Fitting a minibinder to an acidic, partly oily face of GreA

How does a small protein grip a surface where oily side chains, exposed backbone and negative charges lie side by side? Covering the oily parts is generally rewarding, but any polar group buried along the way loses its water and needs a new partner. That is the problem posed by this site on transcription elongation factor GreA from Bacillus licheniformis.

The target sequence: MAQEKVFPMTETGKKKLEEELEYLKTVKRKEVVERIKVARSFGDLSENSEYDSAKEEQAFVEGRITTLDNMIRNAKIIEDDGANSDIVSLGKTVTFTELPDGEEESYTIVGSAEADPFEGKISNDSPIAKSLLGKQVGDEVTVQTPGGEMLVKIVKIS

The starting binder, 90 residues long: PSREEKIRRGRRRFLFQLAIFGPGLFRELAQEIREALKDVLTEEQKKELKDLIEETIEYNNKEGPEKLFESPAFKELFKFVMRIIEEAAQ

The two are predicted to dock like this:
């Protein structure tokens, strides 16, 4: 137990992680084992796409369990009154454009448990949120990504 | 649009997805990559993509998501996606 990362989240976010962890451990883990057993019953594994798919899911399920356990053990429950509306912070919706000619996009910054990019909710530890946190309207922000940099301009915080 | 412009647009879209999902949502990111490329990959390339995703998942399981995007496994996946973008821009 050397150094462990602290994971800020809401009480609701932690409860969601706990529910997901329980579901993975008591339901999903068993389902994947059963998928592998069924796939093996077809005999020829060298060309069995269902076996390959099931093994991929198994790897992901086991990794997710480990990650969730760590997050829950190191969770820090945070309540923020949001008094400073001019600063990008957890719970705020940020509207920005990619420079030079991108369209406006809006995302709400949430804890990792609540993240759902398909619903416009990005994790506070995503590359774009890390770069936007602490910034103000009008700031031009360089977003660090593994493949290069993106430049965005903050249009609105709400 | 020129071949170079098509590549630039594809790269910008891919980087945006990386920035939005982050390493903590790699399963969701991997599904987006598969869906985005499904109509331009050969069957051999689909197998290569599957293998690269599996290697990245294995890294994630062992080391956690924090440095996933810096991992050799993910870098190979990134290079693969960029190759496909370049081929599709012909």
């Amino acid at each position: 137990m050397a150094q462990e990362k602290v994971f800020p989240m809401t009480e609701t976010g932690k409860k969601k992680l706990e529910e997901e962890l329980e579901y993975l451990k008591t339901v999903k883990r068993k389902e994947v084992v059963e998928r592998i057993k069924v796939a093996r019953s077809f005999g020829d594994l060298s060309e069995n796409s269902e076996y390959d798919s099931a093994k991929e899911e198994q790897a992901f399920v086991e990794g997710r369990i480990t990650t969730l356990d760590n997050m829950i053990r190191n969770a820090k429950i945070i309540e923020d009154d949001g008094a400073n509306s001019d600063i990008v912070s957890l719970g705020k919706t940020v509207t920005f454009t990619e420079l030079p000619d991108g369209e406006e996009e809006s995302y709400t910054i949430v804890g990792s448990a609540e993240a759902d990019p398909f619903e416009g909710k990005i994790s506070n530890d995503s590359p774009i949120a890390k770069s936007l946190l602490g910034k103000q309207v009008g700031d031009e922000v360089t977003v660090q990504t593994p493949g290069g940099e993106m430049l965005v301009k903050i249009v609105k915080i709400s | 649009p020129s071949r170079e412009e098509k590549i630039r647009r594809g790269r910008r879209r891919f980087l945006f997805q990386l920035a939005i999902f982050g390493p903590g949502l790699f399963r969701e990111l991997a599904q987006e990559i598969r869906e985005a490329l499904k109509d331009v990959l050969t069957e051999e390339q689909k197998k290569e993509l599957k293998d690269l995703i599996e290697e990245t998942i294995e890294y994630n399981n062992k080391e956690g998501p924090e440095k996933l995007f810096e991992s050799p496994a993910f870098k190979e996946l990134f290079k693969f996606v960029m190759r496909i973008i370049e081929e599709a821009a012909q």

The binder's first helix lays Phe16 and Ile20 against a patch around target Tyr107, and the loop after it meets target Pro117 and Phe118. Helices 2 and 3 reach the target helix bearing Phe60, while helix 4 rests on target Pro146 and Gly147.

All structures and binding outcomes here are computed, not measured. Each mutant is made from the best design so far, the incumbent, and compared with it.

1. Q: Is predicted binding lower or higher after E54S?
A: Slightly higher. Binder Glu54, in helix 3, only grazes target Asp52 and Glu56, and serine makes no lasting contact at all. The likely benefit is the removal of a negative charge from an acidic neighbourhood. This mutant becomes the incumbent.

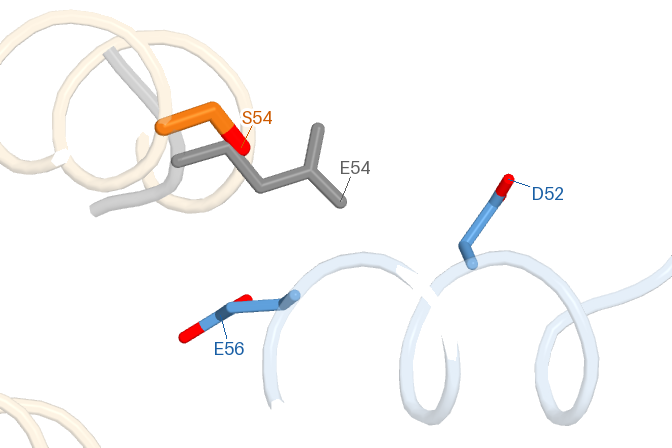
E54S beside target Asp52 and Glu56, with the old side chain in gray, the new one in orange and target residues in blue. In every panel, a dashed line is a polar contact in that particular model; the text follows the consensus of the predictions, so the two can differ.

2. Q: What's the verdict on L25W?
A: Unfavourable, with weaker predicted binding. Leu25, in the binder's loop after helix 1, rests on target Pro117. Tryptophan spreads onto target Ala115 and Asp116 as well, but covering more surface does not pay, perhaps because the bulky ring shields an acid from water. Leucine stays.

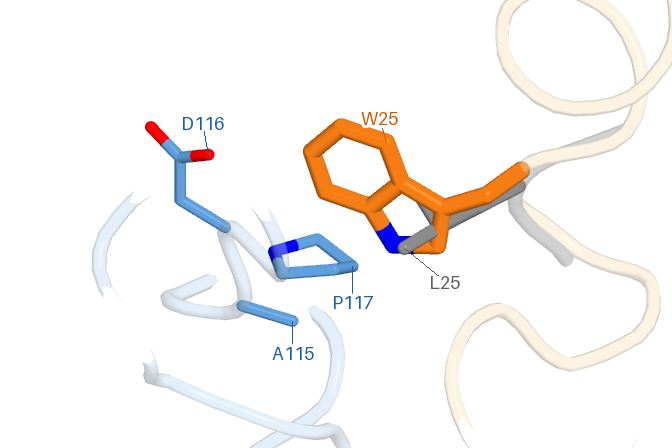
L25W with target Ala115, Asp116 and Pro117.

3. Q: True or false: relative to the incumbent, F21V would favour binding.
A: False; it is predicted to disfavour binding. Both side chains at this binder loop position touch target Pro117 and Phe118, but a small valine probably covers those rings less well than a flat phenylalanine. A new salt bridge from binder Arg13 to target Glu105 does not rescue the mutant, which is dropped.

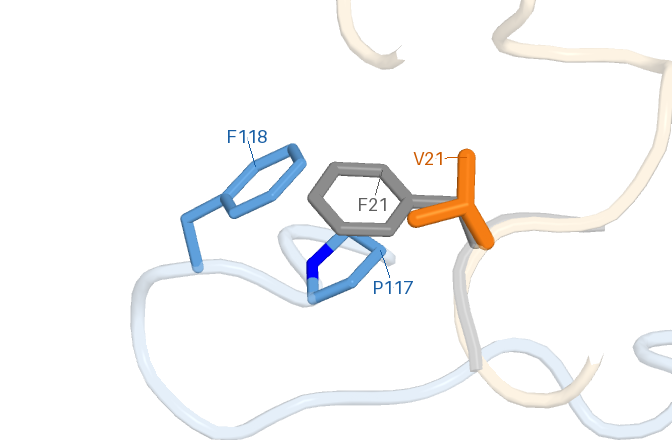
F21V with target Pro117 and Phe118.

4. Q: With I20M, would the binder hold the target more firmly?
A: No, far less firmly in the prediction. In helix 1, binder Ile20 sits against target Tyr107 and Ile128. Methionine keeps the tyrosine but trades Ile128 for target Pro117 and Ile122. Both side chains are oily, so shape seems to matter, with a compact branch suiting this spot better than a long, flexible chain. Isoleucine stays.

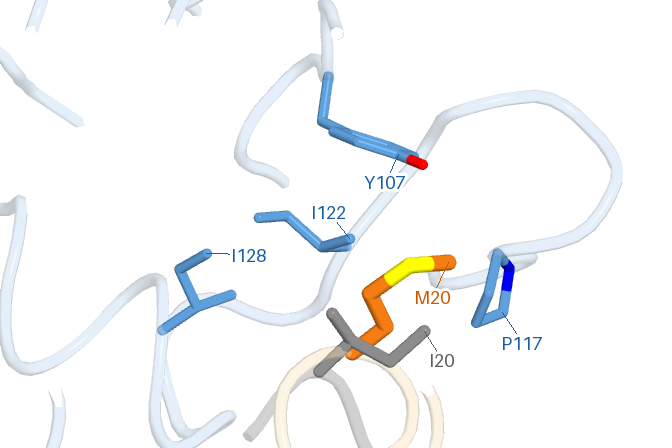
I20M among target Tyr107, Pro117, Ile122 and Ile128.

5. Q: Does L25Q together with F69Y improve binding?
A: Yes, predicted binding improves. Binder Gln25 retains the contact with target Pro117, adds Ala115 and hydrogen-bonds to the backbone of target Ser112. In the loop before helix 4, binder Tyr69 keeps phenylalanine's hold on target Pro146 and also reaches Pro127. Binder Pro23 now meets target Asp125. Giving the backbone a polar partner is a plausible gain, though neither change is tested alone. Both enter the incumbent.

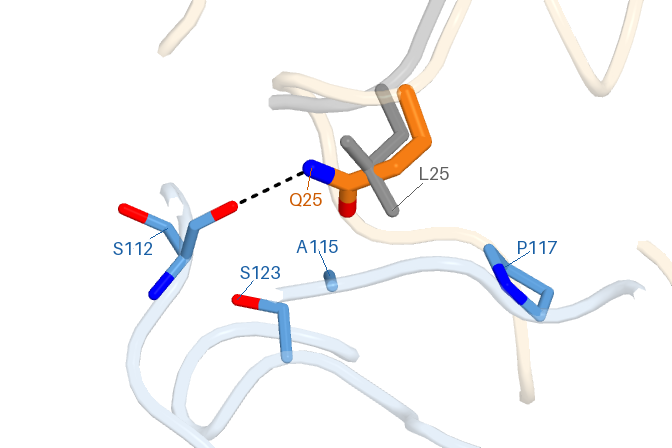
L25Q with target Ser112, Ala115, Pro117 and Ser123.

6. Q: Is binding expected to be lower or higher after R11T, R12Y and F26M?
A: Far lower. In the incumbent's first helix, Arg11 hydrogen-bonds to the backbone of target Gly147, and Arg12 forms salt bridges with target Glu98 and Asp101. In helix 2, binder Phe26 touches target Phe60. The mutant cannot be placed reliably on the target, so its contacts are unknown and no single change can be blamed. None is kept.

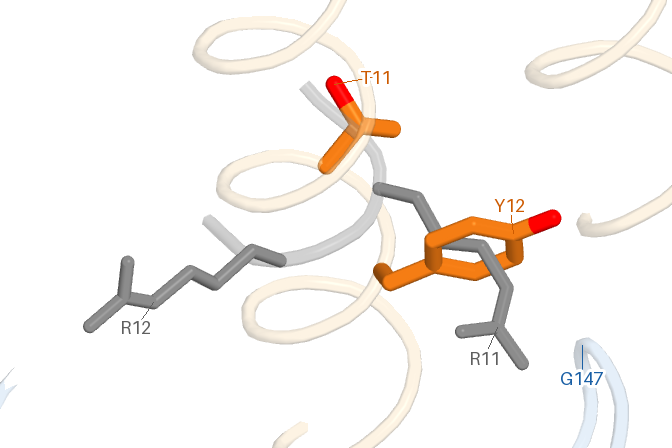
R12Y and R11T near target Gly147, with the old binder laid onto the new pose.

7. Q: What's the verdict on A19N, P23H and P65H?
A: Unfavourable, with much weaker predicted binding. Binder Ala19, in helix 1, shares a backbone-to-backbone hydrogen bond with target Ile128. In the binder's loops, Pro23 lies on target Asp125 and Pro65 brushes target Thr67. A larger residue at 19 might obstruct the close approach of the backbones, and losing prolines might loosen the loops, but with no dependable model of this complex these are guesses. The incumbent stands.

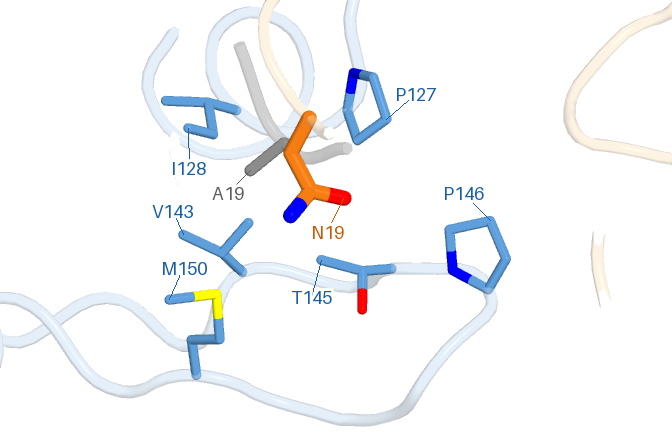
A19N with target Pro127, Ile128, Val143, Thr145, Pro146 and Met150.

8. Q: True or false: L15P with N61E would favour binding.
A: False; computed binding is far worse. Binder Leu15 covers target Gly147 and Gly148, whereas proline just skims target Thr145. In helix 3, binder Asn61 hydrogen-bonds to the backbone of target Ala59 and touches Gly63, while glutamate hardly reaches the surface. The links from binder Arg11 to target Gly147 and binder Arg12 to target Asp101 also go. Proline lacks a backbone NH and may distort helix 1, though either change could contribute. Both are dropped.

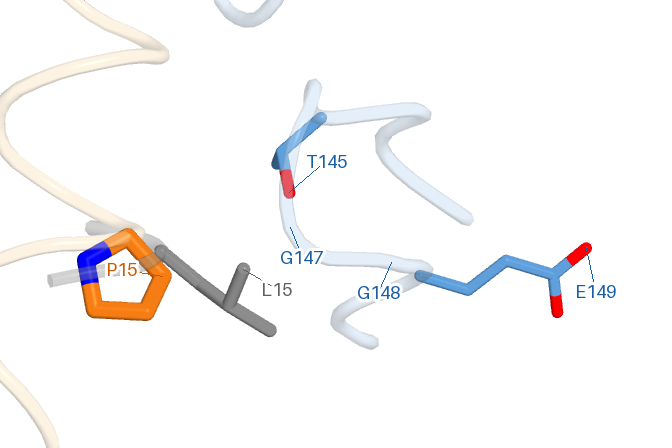
L15P with target Thr145, Gly147, Gly148 and Glu149.

9. Q: Would I20F and E66Y give the binder a firmer hold?
A: No, the modelled hold is much weaker. Binder Phe20 reaches beyond target Tyr107 to Phe96, Ile122 and Ile128, but binder Phe16 loses its own contact with target Phe96. Binder Tyr66, replacing a loop glutamate with no stable partner, meets target Lys5, Phe7 and Met71. Crowding at position 20 would agree with the I20M result, although the tyrosine's share is unknown. Neither change is kept.

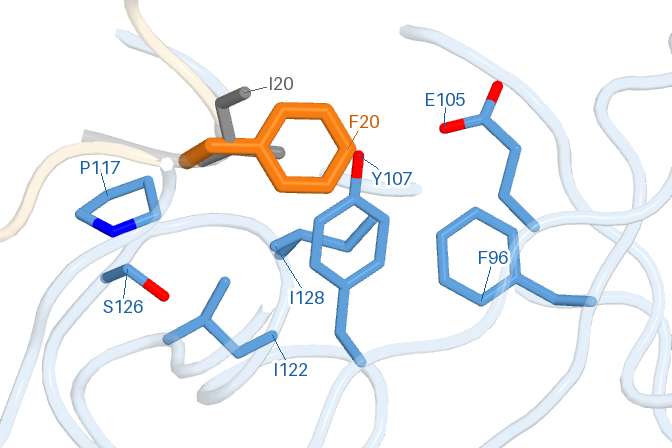
I20F among target residues including Phe96, Tyr107, Ile122 and Ile128.

10. Q: Does R12H improve binding?
A: No, it is predicted to be roughly neutral. Binder Arg12 gives up its salt bridges to target Glu98 and Asp101, leaving a histidine that scarcely reaches Glu98. Binder Arg34 also loses its bridge to target Glu56. Such charge pairs may earn little more than it costs to pull them from water. The incumbent keeps arginine.

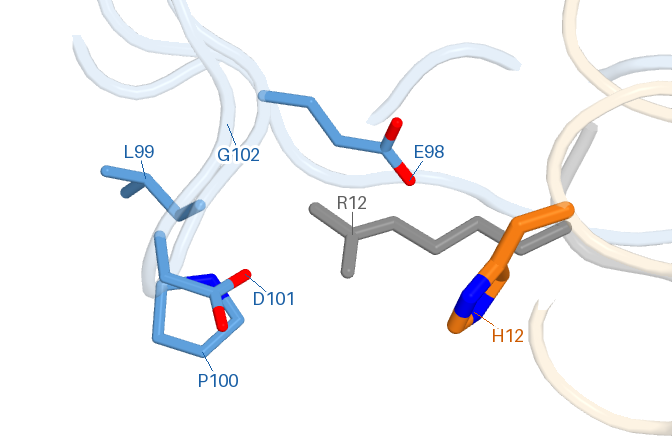
R12H beside the target stretch from Glu98 to Gly102.

11. Q: Is predicted binding lower or higher after G22Q?
A: Much lower. Binder Gly22, in the loop after helix 1, lightly touches target Asp125 and Ser126. Glutamine presses on both and hydrogen-bonds to target Ser112 and Ser123. Yet binder Phe16, Pro23 and Gln25 lose target Met150, Asp125 and Ala115, respectively. The new side chain may wedge its neighbours away, or the loop may need glycine's backbone freedom. Glycine stays.

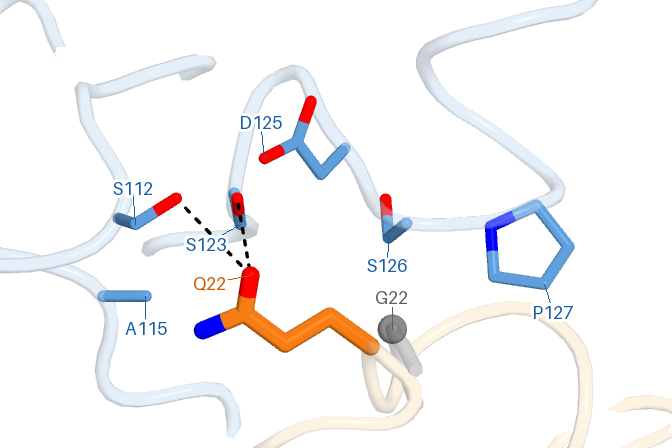
G22Q with target residues including Ser112, Ser123, Asp125 and Ser126.

12. Q: What's the verdict on K47R?
A: Favourable: predicted binding improves slightly. Neither lysine nor arginine at this position in binder helix 3 makes a persistent contact with the target, so the contacts do not explain the gain. Arg47 joins the incumbent.

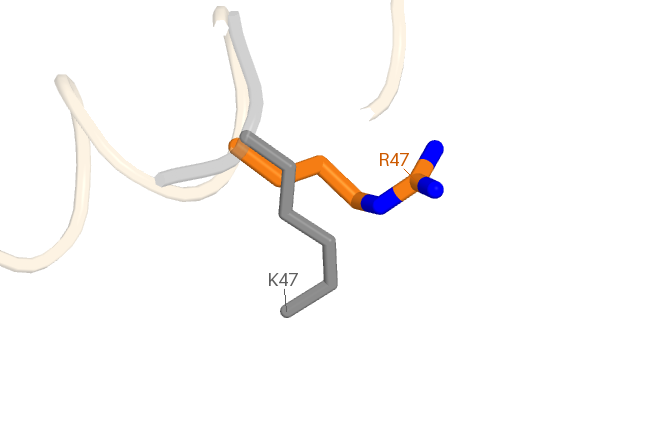
K47R, with no target residue close enough to be drawn.

13. Q: True or false: R11S would favour binding.
A: False; binding is expected to be about the same. Binder Ser11 has no steady partner, so arginine's hydrogen bond to the backbone of target Gly147 disappears. Elsewhere, binder Gln31 gains target Phe118 and binder Phe74 leaves target Pro146. The hydrogen bond appears dispensable, but the incumbent is unchanged.

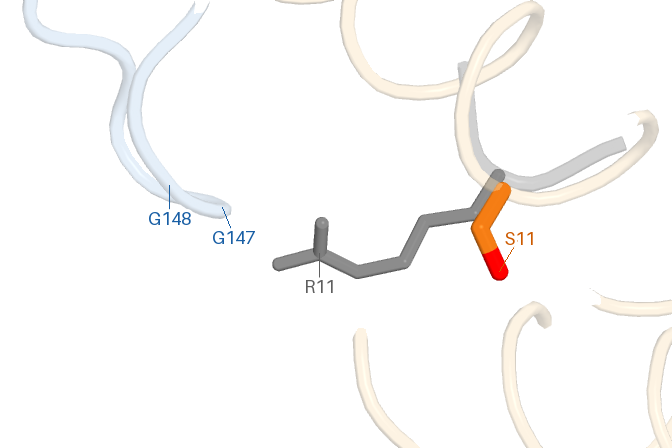
R11S with target Gly147 and Gly148.

14. Q: If R11S came with K50Y, would the binder hold on more firmly?
A: No, about as firmly as before, by prediction. Binder position 11 again loses its hydrogen bond. In helix 3, binder Lys50 lies against target Asp52, whereas tyrosine only brushes that residue and target Glu56. Since R11S alone is neutral, the ring seems to add little beside these acids. Neither change is adopted.

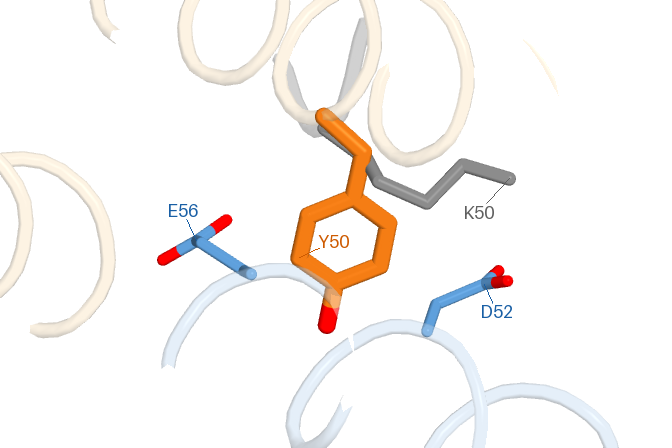
K50Y with target Asp52 and Glu56.

15. Q: Do L15I, R27Y and E32W improve binding?
A: No, the computed effect is roughly neutral. Binder Ile15 keeps target Gly147 and exchanges Gly148 for Thr145. In helix 2, binder Tyr27 gives up arginine's salt bridge to target Glu57 and lies across target Glu56, Glu57 and Phe60. Binder Trp32 touches target Phe118, as glutamate does. Small gains and losses may cancel, and the incumbent stands.

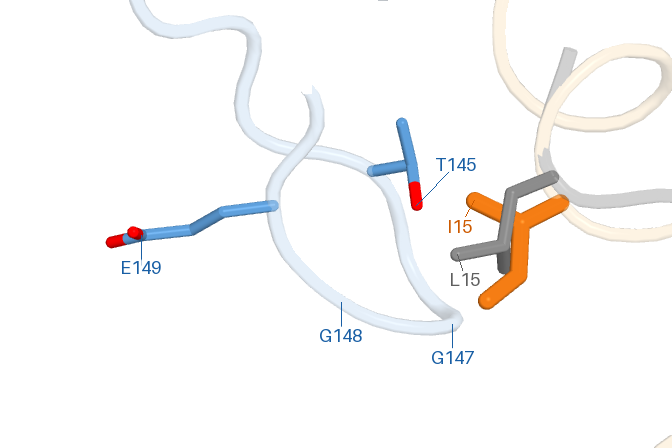
L15I with target Thr145, Gly147, Gly148 and Glu149.

16. Q: Is modelled binding lower or higher after R12K and E32F?
A: Lower. Binder Lys12 keeps the salt bridge to target Asp101 but loses arginine's hold on both the side chain and backbone of target Glu98. Binder Phe32 still meets target Phe118. It is tempting to blame the lysine, yet R12H sheds the salt bridges with no clear penalty, so the cause remains unresolved. Both changes are dropped.

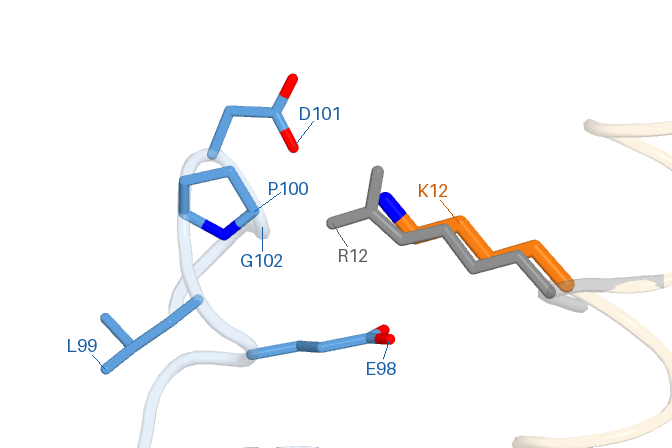
R12K beside the target stretch from Glu98 to Gly102.

17. Q: What's the verdict on F74M with F78Y?
A: Neutral, with predicted binding essentially unchanged. In helix 4, binder Met74 loses phenylalanine's contact with target Pro146. Binder Tyr78 stays on target Gly147 and adds a hydrogen bond to its backbone. The two effects may offset each other, or both may be small. The incumbent keeps its phenylalanines.

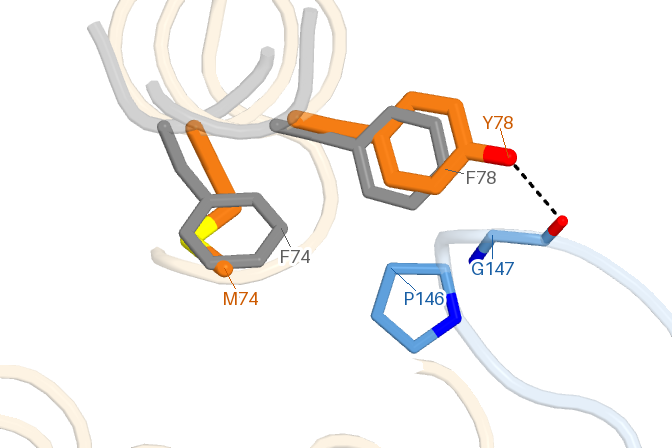
F78Y and F74M with target Pro146 and Gly147.

18. Q: True or false: L15I, T42S and K50E together would favour binding.
A: True, by a slight predicted margin. Binder Ile15 adds target Thr145 while keeping Gly147 and Gly148. Binder loop position 42 has no stable contact before or after. Binder Glu50 gives up lysine's contact with target Asp52 and sits near target Glu56, where like charges should repel. A closer fit at 15 might outweigh that, but L15I also appears in a neutral mutant and is never tested alone. All three changes are kept.

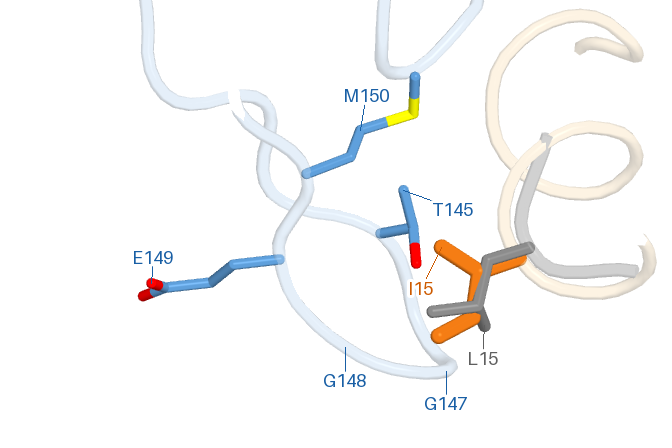
L15I with target Thr145, Gly147, Gly148, Glu149 and Met150.

This mutant is the best design overall, carrying L15I, L25Q, T42S, K47R, K50E, E54S and F69Y. Its predicted binding is far better than that of the starting binder, and its interface is modelled with confidence.

Its sequence: PSREEKIRRGRRRFIFQLAIFGPGQFRELAQEIREALKDVLSEEQKRELEDLISETIEYNNKEGPEKLYESPAFKELFKFVMRIIEEAAQ

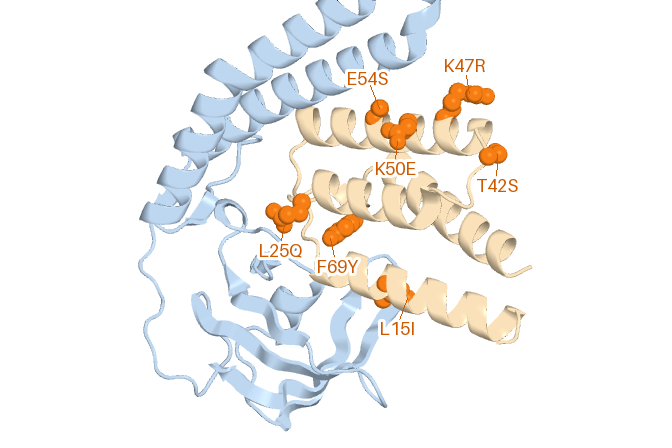
The whole final complex, with the target in pale blue, the binder in pale orange and side chains that differ from the start as orange spheres.

So what does GreA want from a binder? The predictions favour a closely fitted hydrophobic centre on helix 1 and the following loop. That means compact, branched Ile20 against target Tyr107, aromatic Phe21 over target Pro117 and Phe118, and glycine at binder position 22. Each of these loses predicted binding when replaced alone. Around them, the best design keeps Phe16 on target Phe96, Tyr107 and Met150, small Ala19 bonded to the backbone of target Ile128, and an aliphatic side chain at 15 over target Gly147.

Toward the edges, the predictions favour binder Gln25 and Tyr69 as a pair, the former supplying a hydrogen bond to target backbone. They slightly prefer serine to glutamate at binder position 54, near the target's acids, and arginine to lysine at 47. The binder's Arg11 and Arg12 can each be replaced with little predicted cost, despite their attractive polar contacts.

The changes to avoid, on these predictions, are longer or bulkier side chains at binder positions 20 and 22, a small one at 21, tryptophan at 25 and probably proline within helix 1. Several of those make new contacts and still fare worse, so judge a side chain by how well it fits and by what its neighbours lose.